A site made mostly of loops poses an awkward chemical problem: a binder must recognize an irregular surface of small side chains, prolines and exposed backbone. The site considered here, on endoribonuclease L-PSP from Dacrymycetaceae, also includes a short stretch of strand and a few basic residues. All structures are modeled, and the effects on binding are estimates that have not been tested experimentally.

Target sequence: MSVKRITVAEAPTPVAPYSHAVAFNGTLYVSGQIPTVGKTGNIVEGGIREQVRESLTNLKVVLDGAGSGIDMVMKCNVYLKDMNDFNDMNDVYGEFFAEHKPARTAVQVARLPRDVMVEIECVAALKA

Starting minibinder, 64 residues: MILTRKQAKEIVKEALNDPEFLKEFSEEQISYMRKQAKSGSLEDLEQLLVIILGIKPSEVEVID

Backbone model:
């Protein structure tokens, strides 16, 4: 079994040494997604709801491009700049995950890349 | 497609000298792509080819 490093062309182009995802033994580890828009990586305008939606959209792009999907996610980690945003985050999170409900951790952190309000990573199963 | 390291480097070099390709990326993204091209590792070249050609990772492999 070998580690497969995956790049997804539609996801934001890396600026540092990381893969969009890494697969091993049927499991996919997806890099944390910040709310960048398109390939160029500008931060989406707006507040926490817009940022959560964009981060989850980016997560979905990586999942789909890597042979997985939202329905195959086993665990999400949500990193918030401000835990007061928890309920607004949950409203948007539910648009993606209300049906399949992966395991989850949500925590407040001191600072996120580019001073964004949210970063989301996940672990998923690969489709057969 | 299966490419040798040399073939991959040629494709990457042409793209990184093409202003029409580069205009879609930030300076930080371009800087990192140039570092990857200089490294020339199989994995860096494969990542670059996916980005340059807009293909799935399963559609490209770089070999020695």
């Amino acid at each position: 079994m070998s580690v497969k490093r995956i790049t997804v062309a539609e996801a934001p182009t890396p600026v540092a040494p990381y893969s969009h995802a890494v697969a091993f033994n049927g499991t996919l580890y997806v890099s944390g997604q910040i709310p960048t828009v398109g390939k160029t990586g500008n931060i989406v305008e707006g507040g926490i709801r817009e940022q959560v939606r964009e981060s989850l959209t980016n997560l979905k792009v990586v999942l789909d491009g890597a042979g997985s999907g939202i329905d195959m996610v086993m665990k999400c980690n949500v990193y918030l700049k401000d835990m007061n945003d928890f309920n607004d985050m949950n409203d948007v999170y539910g648009e993606f995950f209300a049906e399949h409900k992966p395991a989850r951790t949500a925590v407040q952190v001191a600072r996120l890349p580019r001073d964004v309000m949210v970063e989301i990573e996940c672990v998923a199963a690969l489709k057969a | 497609m299966i490419l040798t390291r040399k073939q991959a480097k040629e494709i990457v070099k042409e793209a990184l000298n093409d202003p029409e390709f580069l205009k879609e990326f930030s300076e930080e993204q371009i800087s990192y792509m140039r570092k990857q091209a200089k490294s020339g590792s199989l994995e860096d070249l494969e990542q670059l080819l996916v980005i340059i050609l807009g293909i799935k990772p399963s559609e490209v492999e770089v070999i020695d």

Every mutation is made in the binder. Each mutant is built from and compared with the incumbent, the best design up to that point.

Gln7 to Glu with Phe25 to Tyr gives essentially no predicted change from the starting design. Binder position 7, in helix 1, makes no steady contact in either form, and the tyrosine at loop position 25 lies against target Thr13 and Lys39 as the phenylalanine does. Elsewhere, binder Gln47 loses its hydrogen bond to the target Tyr18 backbone and binder Pro57 leaves target Ile6, at no evident net cost. Neither mutation is kept.

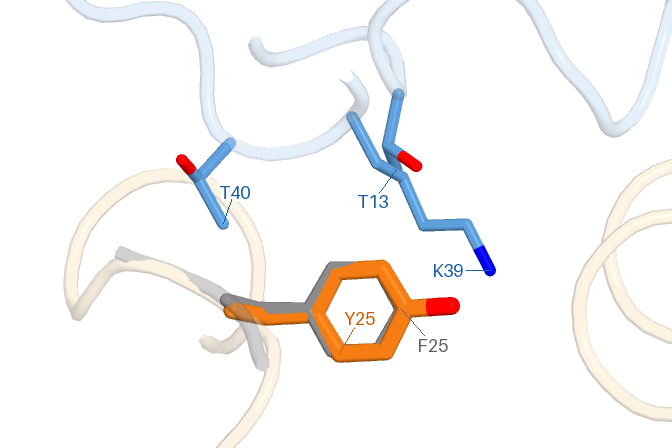
Phe25 to Tyr beside target Thr13, Lys39 and Thr40, with the old side chain gray, the new one orange and target residues blue. Here and below, any dashes link polar atoms that lie close in one sampled model; a bond that most other predictions lack is treated as absent in the text.

Bearing Glu43 to Val, the binder is predicted to bind more strongly. The glutamate, in helix 4, only grazes target Arg5, whereas valine packs against it. Arginine offers a hydrocarbon stem as well as a charge, and a compact nonpolar neighbor may exploit it better than an acid that forms no salt bridge. Although binder Ile51 loses contact with target Thr13, this mutant becomes the incumbent.

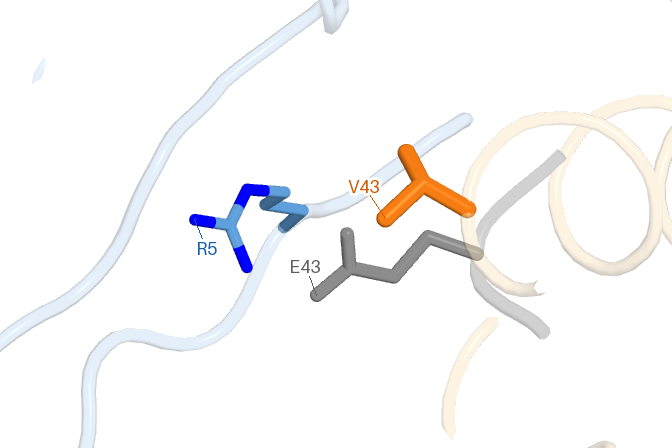
Glu43 to Val beside target Arg5.

Ser26 to Asn, Gly54 to Lys and Ile55 to Val together leave a stronger binder in the model. All three lie in loops. Ser26 only brushes target Thr40, but the longer asparagine hydrogen bonds to its backbone, a plausible source of the gain. Lys54 replaces a marginal contact with target Ala9 by placing a positive charge near target Lys39, ordinarily a liability, while position 55 stays at the fringe of Ala9. Their separate contributions are unknown, and all three are carried forward.

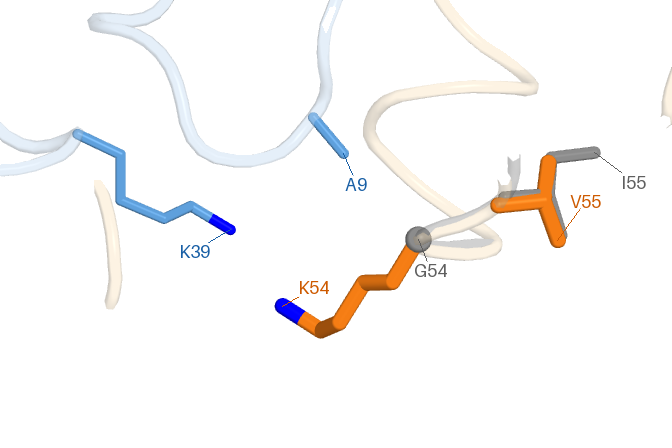
Gly54 to Lys and Ile55 to Val, with target Ala9 and Lys39.

The computed effect of Pro57 to Ser on binding is strongly unfavorable. In the incumbent, this loop proline rests on target Ile6; the mutant cannot be placed on the target with confidence. Losing the ring's packing and backbone restraint may matter in this sequence, but without a reliable structure the cause is uncertain. The proline stays.

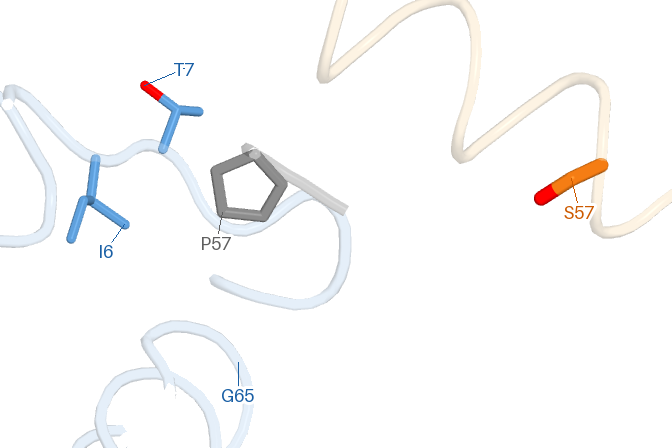
Pro57 to Ser, with the mutant laid onto the earlier design's pose, near target Ile6, Thr7 and Gly65.

Carrying Phe25 to Tyr alone, the binder is expected to attach about as firmly as before. The ring still meets target Thr13 and Lys39, and the added hydroxyl finds no hydrogen bond partner on the target. Binder Gln29 loses its bond to the Thr13 backbone with little apparent consequence. The incumbent is unchanged.

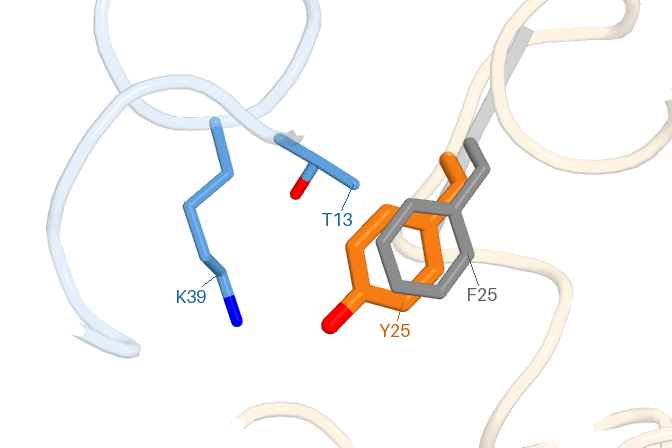
Phe25 to Tyr beside target Thr13 and Lys39.

Val55 to Trp is a predicted regression from the incumbent. The valine makes only glancing contact with target Ala9, and tryptophan makes no steady contact at all. The large ring thus adds no interface and may be awkward for the binder's own loop, though the contacts do not establish this. Valine is retained.

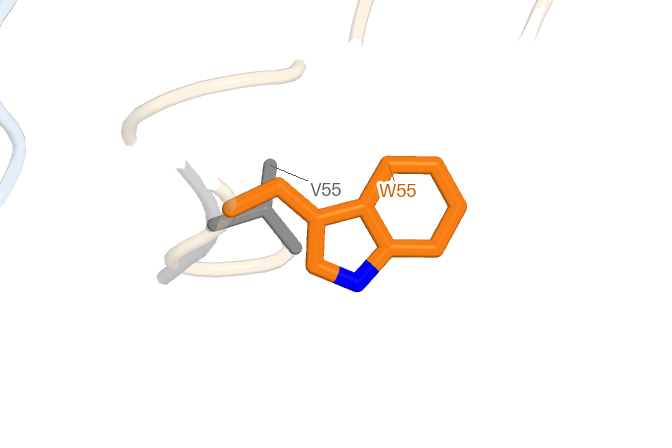
Val55 to Trp, with no target residue close enough to be drawn.

With Phe25 to Trp, the modeled binder holds the target much less strongly. Tryptophan packs against the same target residues, Thr13 and Lys39, and binder Gln29 loses its bond to the Thr13 backbone. Tyrosine causes that same loss without a penalty, so the contacts do not explain the drop. The bulkier indole may simply fit poorly, and it is rejected.

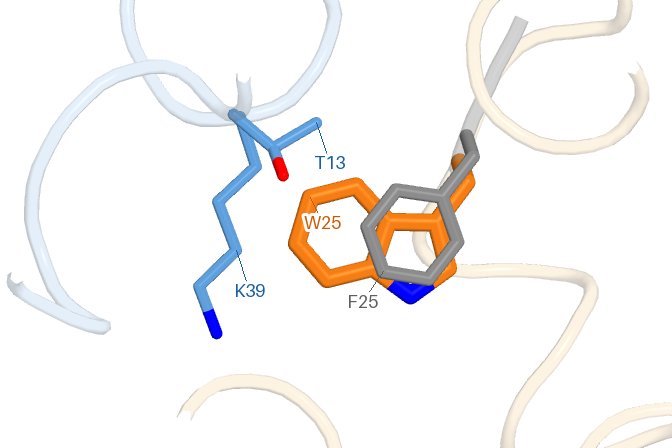
Phe25 to Trp beside target Thr13 and Lys39.

Gln29 to Leu with Val43 to Thr leaves a far weaker predicted binder, with no dependable placement on the target. In the incumbent, Gln29 of helix 3 hydrogen bonds to backbone in the target's loops and packs against target Thr13, Val15 and Thr40. Leucine cannot form such bonds, and threonine makes the contact with target Arg5 more polar. Either change could contribute, and both are discarded.

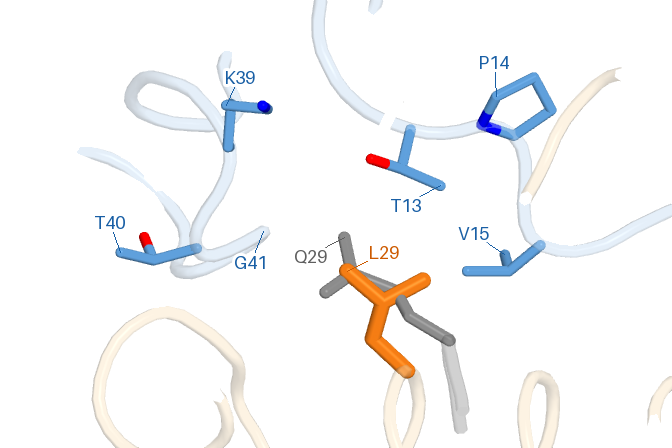
Gln29 to Leu among target Thr13, Val15, Lys39 and Thr40.

The modeled effect of Tyr32 to Leu is also strongly unfavorable. The tyrosine, in helix 3, lies along target Pro14, Val15, Ala16 and Pro17 and hydrogen bonds to the Ala16 backbone. Leucine keeps part of this packing but loses Pro17 and the hydrogen bond, while binder Gln29 comes away from target Val15. This stretch appears to need both the reach of the ring and its polar tip, so tyrosine stays.

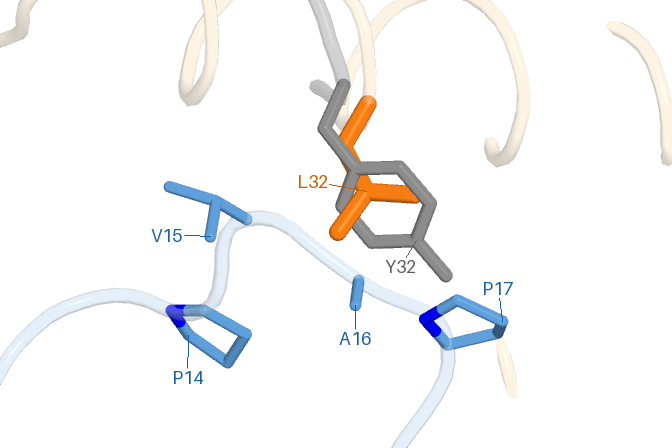
Tyr32 to Leu against target Pro14, Val15, Ala16 and Pro17.

Carrying Phe25 to His and Ser58 to Asp, the binder is predicted to attach more firmly. Histidine gives up the contact with target Lys39 but packs on target Thr13 and hydrogen bonds to it. A small ring with polar nitrogens may suit a threonine better than the larger aromatics do. Loop position 58 goes from no steady contact to a slight one with target Lys4, where an acid could help electrostatically. Neither effect is isolated, and both mutations enter the incumbent.

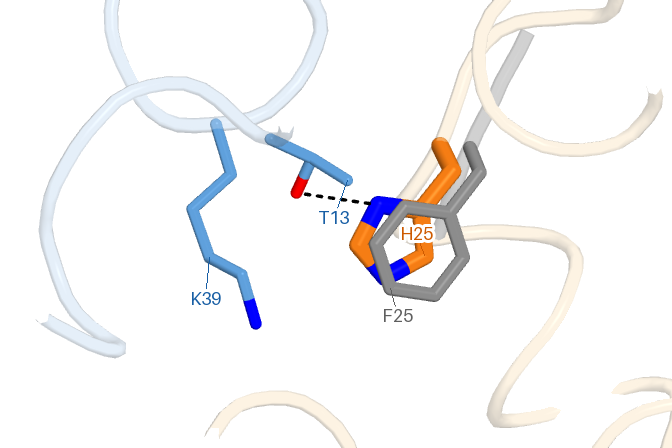
Phe25 to His beside target Thr13 and Lys39.

Glu24 to Asp with Pro57 to Ser is a predicted improvement on the incumbent. Shortening the acid in helix 2 removes its salt bridge with target Lys39, leaving only slight contact with Lys39 and Thr40. Ser57 exchanges packing on target Ile6 for a hydrogen bond to the target Thr7 backbone. Because the same serine fares very poorly in the earlier design, its effect seems to depend on context, perhaps on Asp24 or the newly acquired His25 and Asp58. Both mutations are kept.

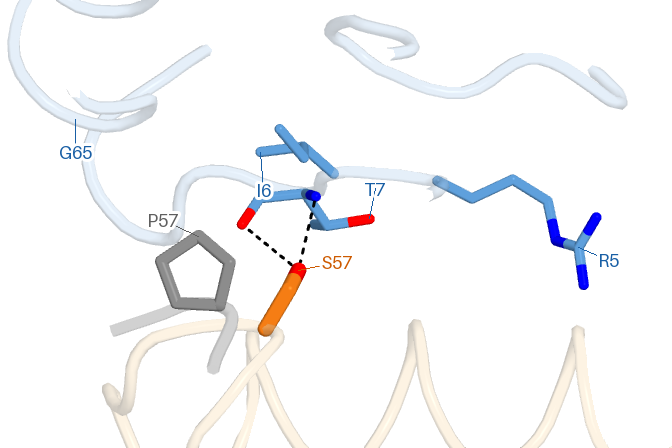
Pro57 to Ser near target Arg5, Ile6 and Thr7.

Bearing Asp24 to Tyr, Gln47 to Phe and Ile51 to Leu, the binder is expected to bind far less strongly. Position 24 remains peripheral, and position 51 still rests on target Thr7. In helix 4, Phe47 packs on target Thr7 and Pro14 but forfeits the glutamine's hydrogen bonds to Thr7 and the Tyr18 backbone. Binder Tyr32 shifts from target Pro17 toward Pro14, and binder Met33 leaves target Thr13. The lost polar contacts are a plausible cause, though not an isolated one, and the set is dropped.

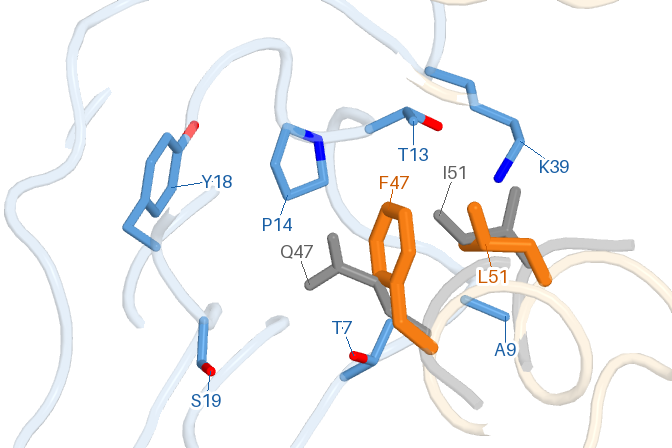
Gln47 to Phe and Ile51 to Leu, with target Thr7, Pro14 and Tyr18 among the residues drawn.

Gln29 to Tyr with Tyr32 to Met leaves a much weaker binder by prediction, and its position on the target is unresolved. The pair removes the amide that bonds to the backbone of target Thr13 and Lys39, along with the phenol that bonds to the backbone of target Ala16. Altering both probably deprives helix 3 of its anchorage. The incumbent stands.

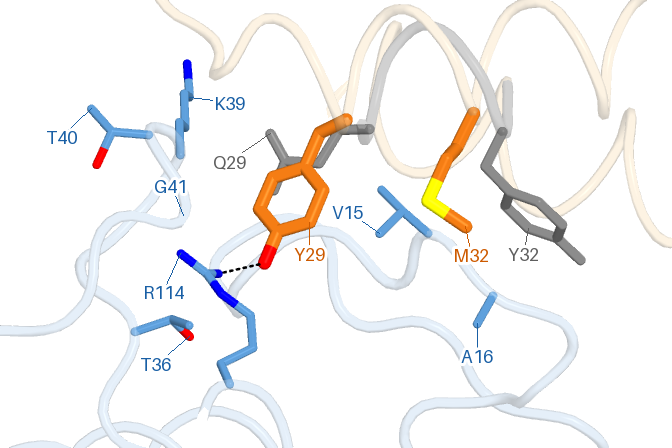
Gln29 to Tyr and Tyr32 to Met near target Val15, Ala16, Lys39 and Thr40.

The computed effect of Ser57 to Gln on binding is roughly null. Glutamine preserves the hydrogen bond to the target Thr7 backbone and restores packing on target Ile6. That extra contact brings no clear benefit, perhaps because a longer side chain gives up more freedom on binding. Serine remains.

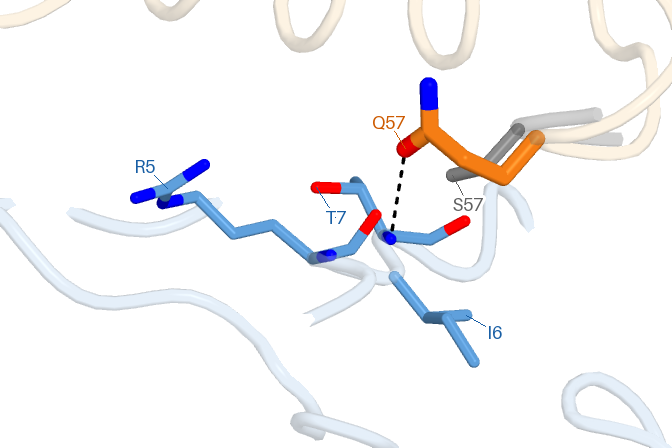
Ser57 to Gln beside target Arg5, Ile6 and Thr7.

Carrying Gln29 to Ile, the binder is predicted to attach far less firmly. Isoleucine still packs on target Thr13 and Val15, but loses Thr40 and the hydrogen bonds to the Thr13 and Lys39 backbone. Binder His25 also disengages from Thr13. This single mutation suggests that nonpolar packing cannot replace the amide, which may also help position its neighbor. It is rejected.

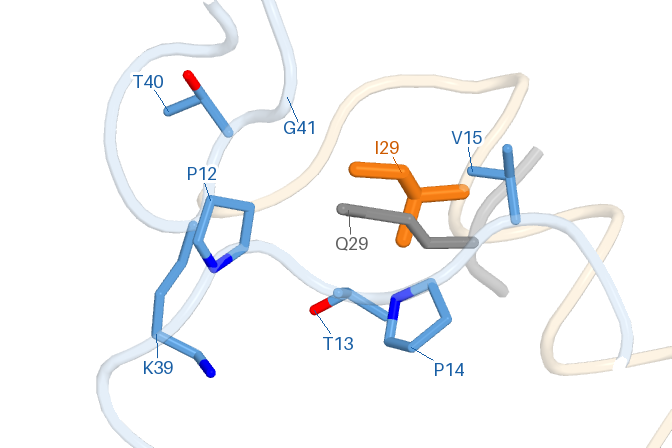
Gln29 to Ile among target Thr13, Val15, Lys39 and Thr40.

His25 to Asn with Gln29 to Lys is a large predicted regression. Asparagine makes no steady contact, and lysine keeps only the packing on target Thr13. Binder Met33 leaves Thr13, while binder Ser57 gains contact with target Ile6. Polarity alone seems insufficient: lysine cannot both donate and accept hydrogen bonds as an amide does, and asparagine lacks the histidine's ring. Neither is kept.

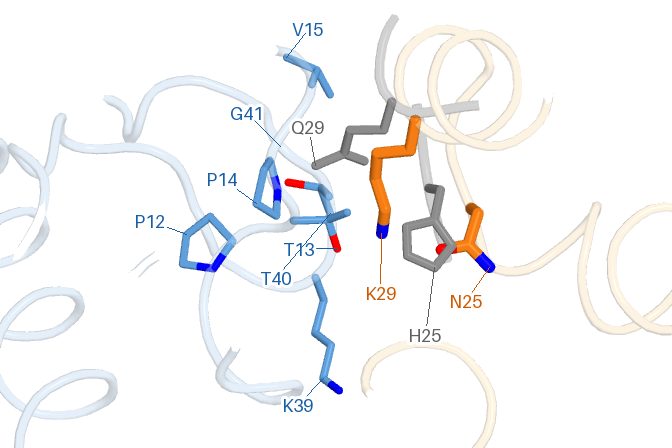
Gln29 to Lys and His25 to Asn, with target Thr13, Val15, Lys39 and Thr40.

The best design overall is therefore the incumbent formed by Glu24 to Asp and Pro57 to Ser, which also carries His25, Asn26, Val43, Lys54, Val55 and Asp58. It is predicted to bind far better than the starting design, through a confidently modeled interface.

Final sequence: MILTRKQAKEIVKEALNDPEFLKDHNEEQISYMRKQAKSGSLVDLEQLLVIILKVKSDEVEVID

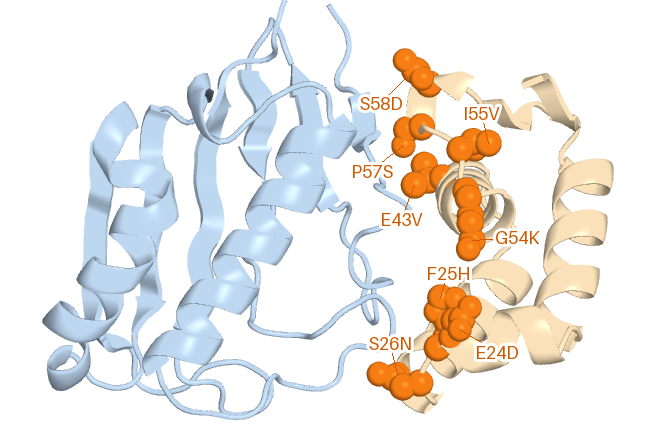
The final complex, with the target pale blue, the binder pale orange and side chains that differ from the start as orange spheres.

For this target, the predictions favor side chains that combine packing with hydrogen bonding, especially to loop backbone. Binder helix 3 supplies the core: glutamine at 29 bridges target Thr13 and Lys39, and tyrosine at 32 covers target Val15 to Pro17, with binder Glu28 and Met33 packing alongside. Helix 4 contributes a compact nonpolar residue at 43 against target Arg5, and Gln47, Val50 and Ile51 around target Thr7. Histidine at 25 and asparagine at 26 add hydrogen bonds to target Thr13 and Thr40, although each is favored only as part of a combination. Position 57 accepts serine or glutamine in the final context. The models argue against tryptophan at 25 or 55, against replacing Gln29 or Tyr32 and, less conclusively, against trading the amide of Gln47 for an aromatic ring.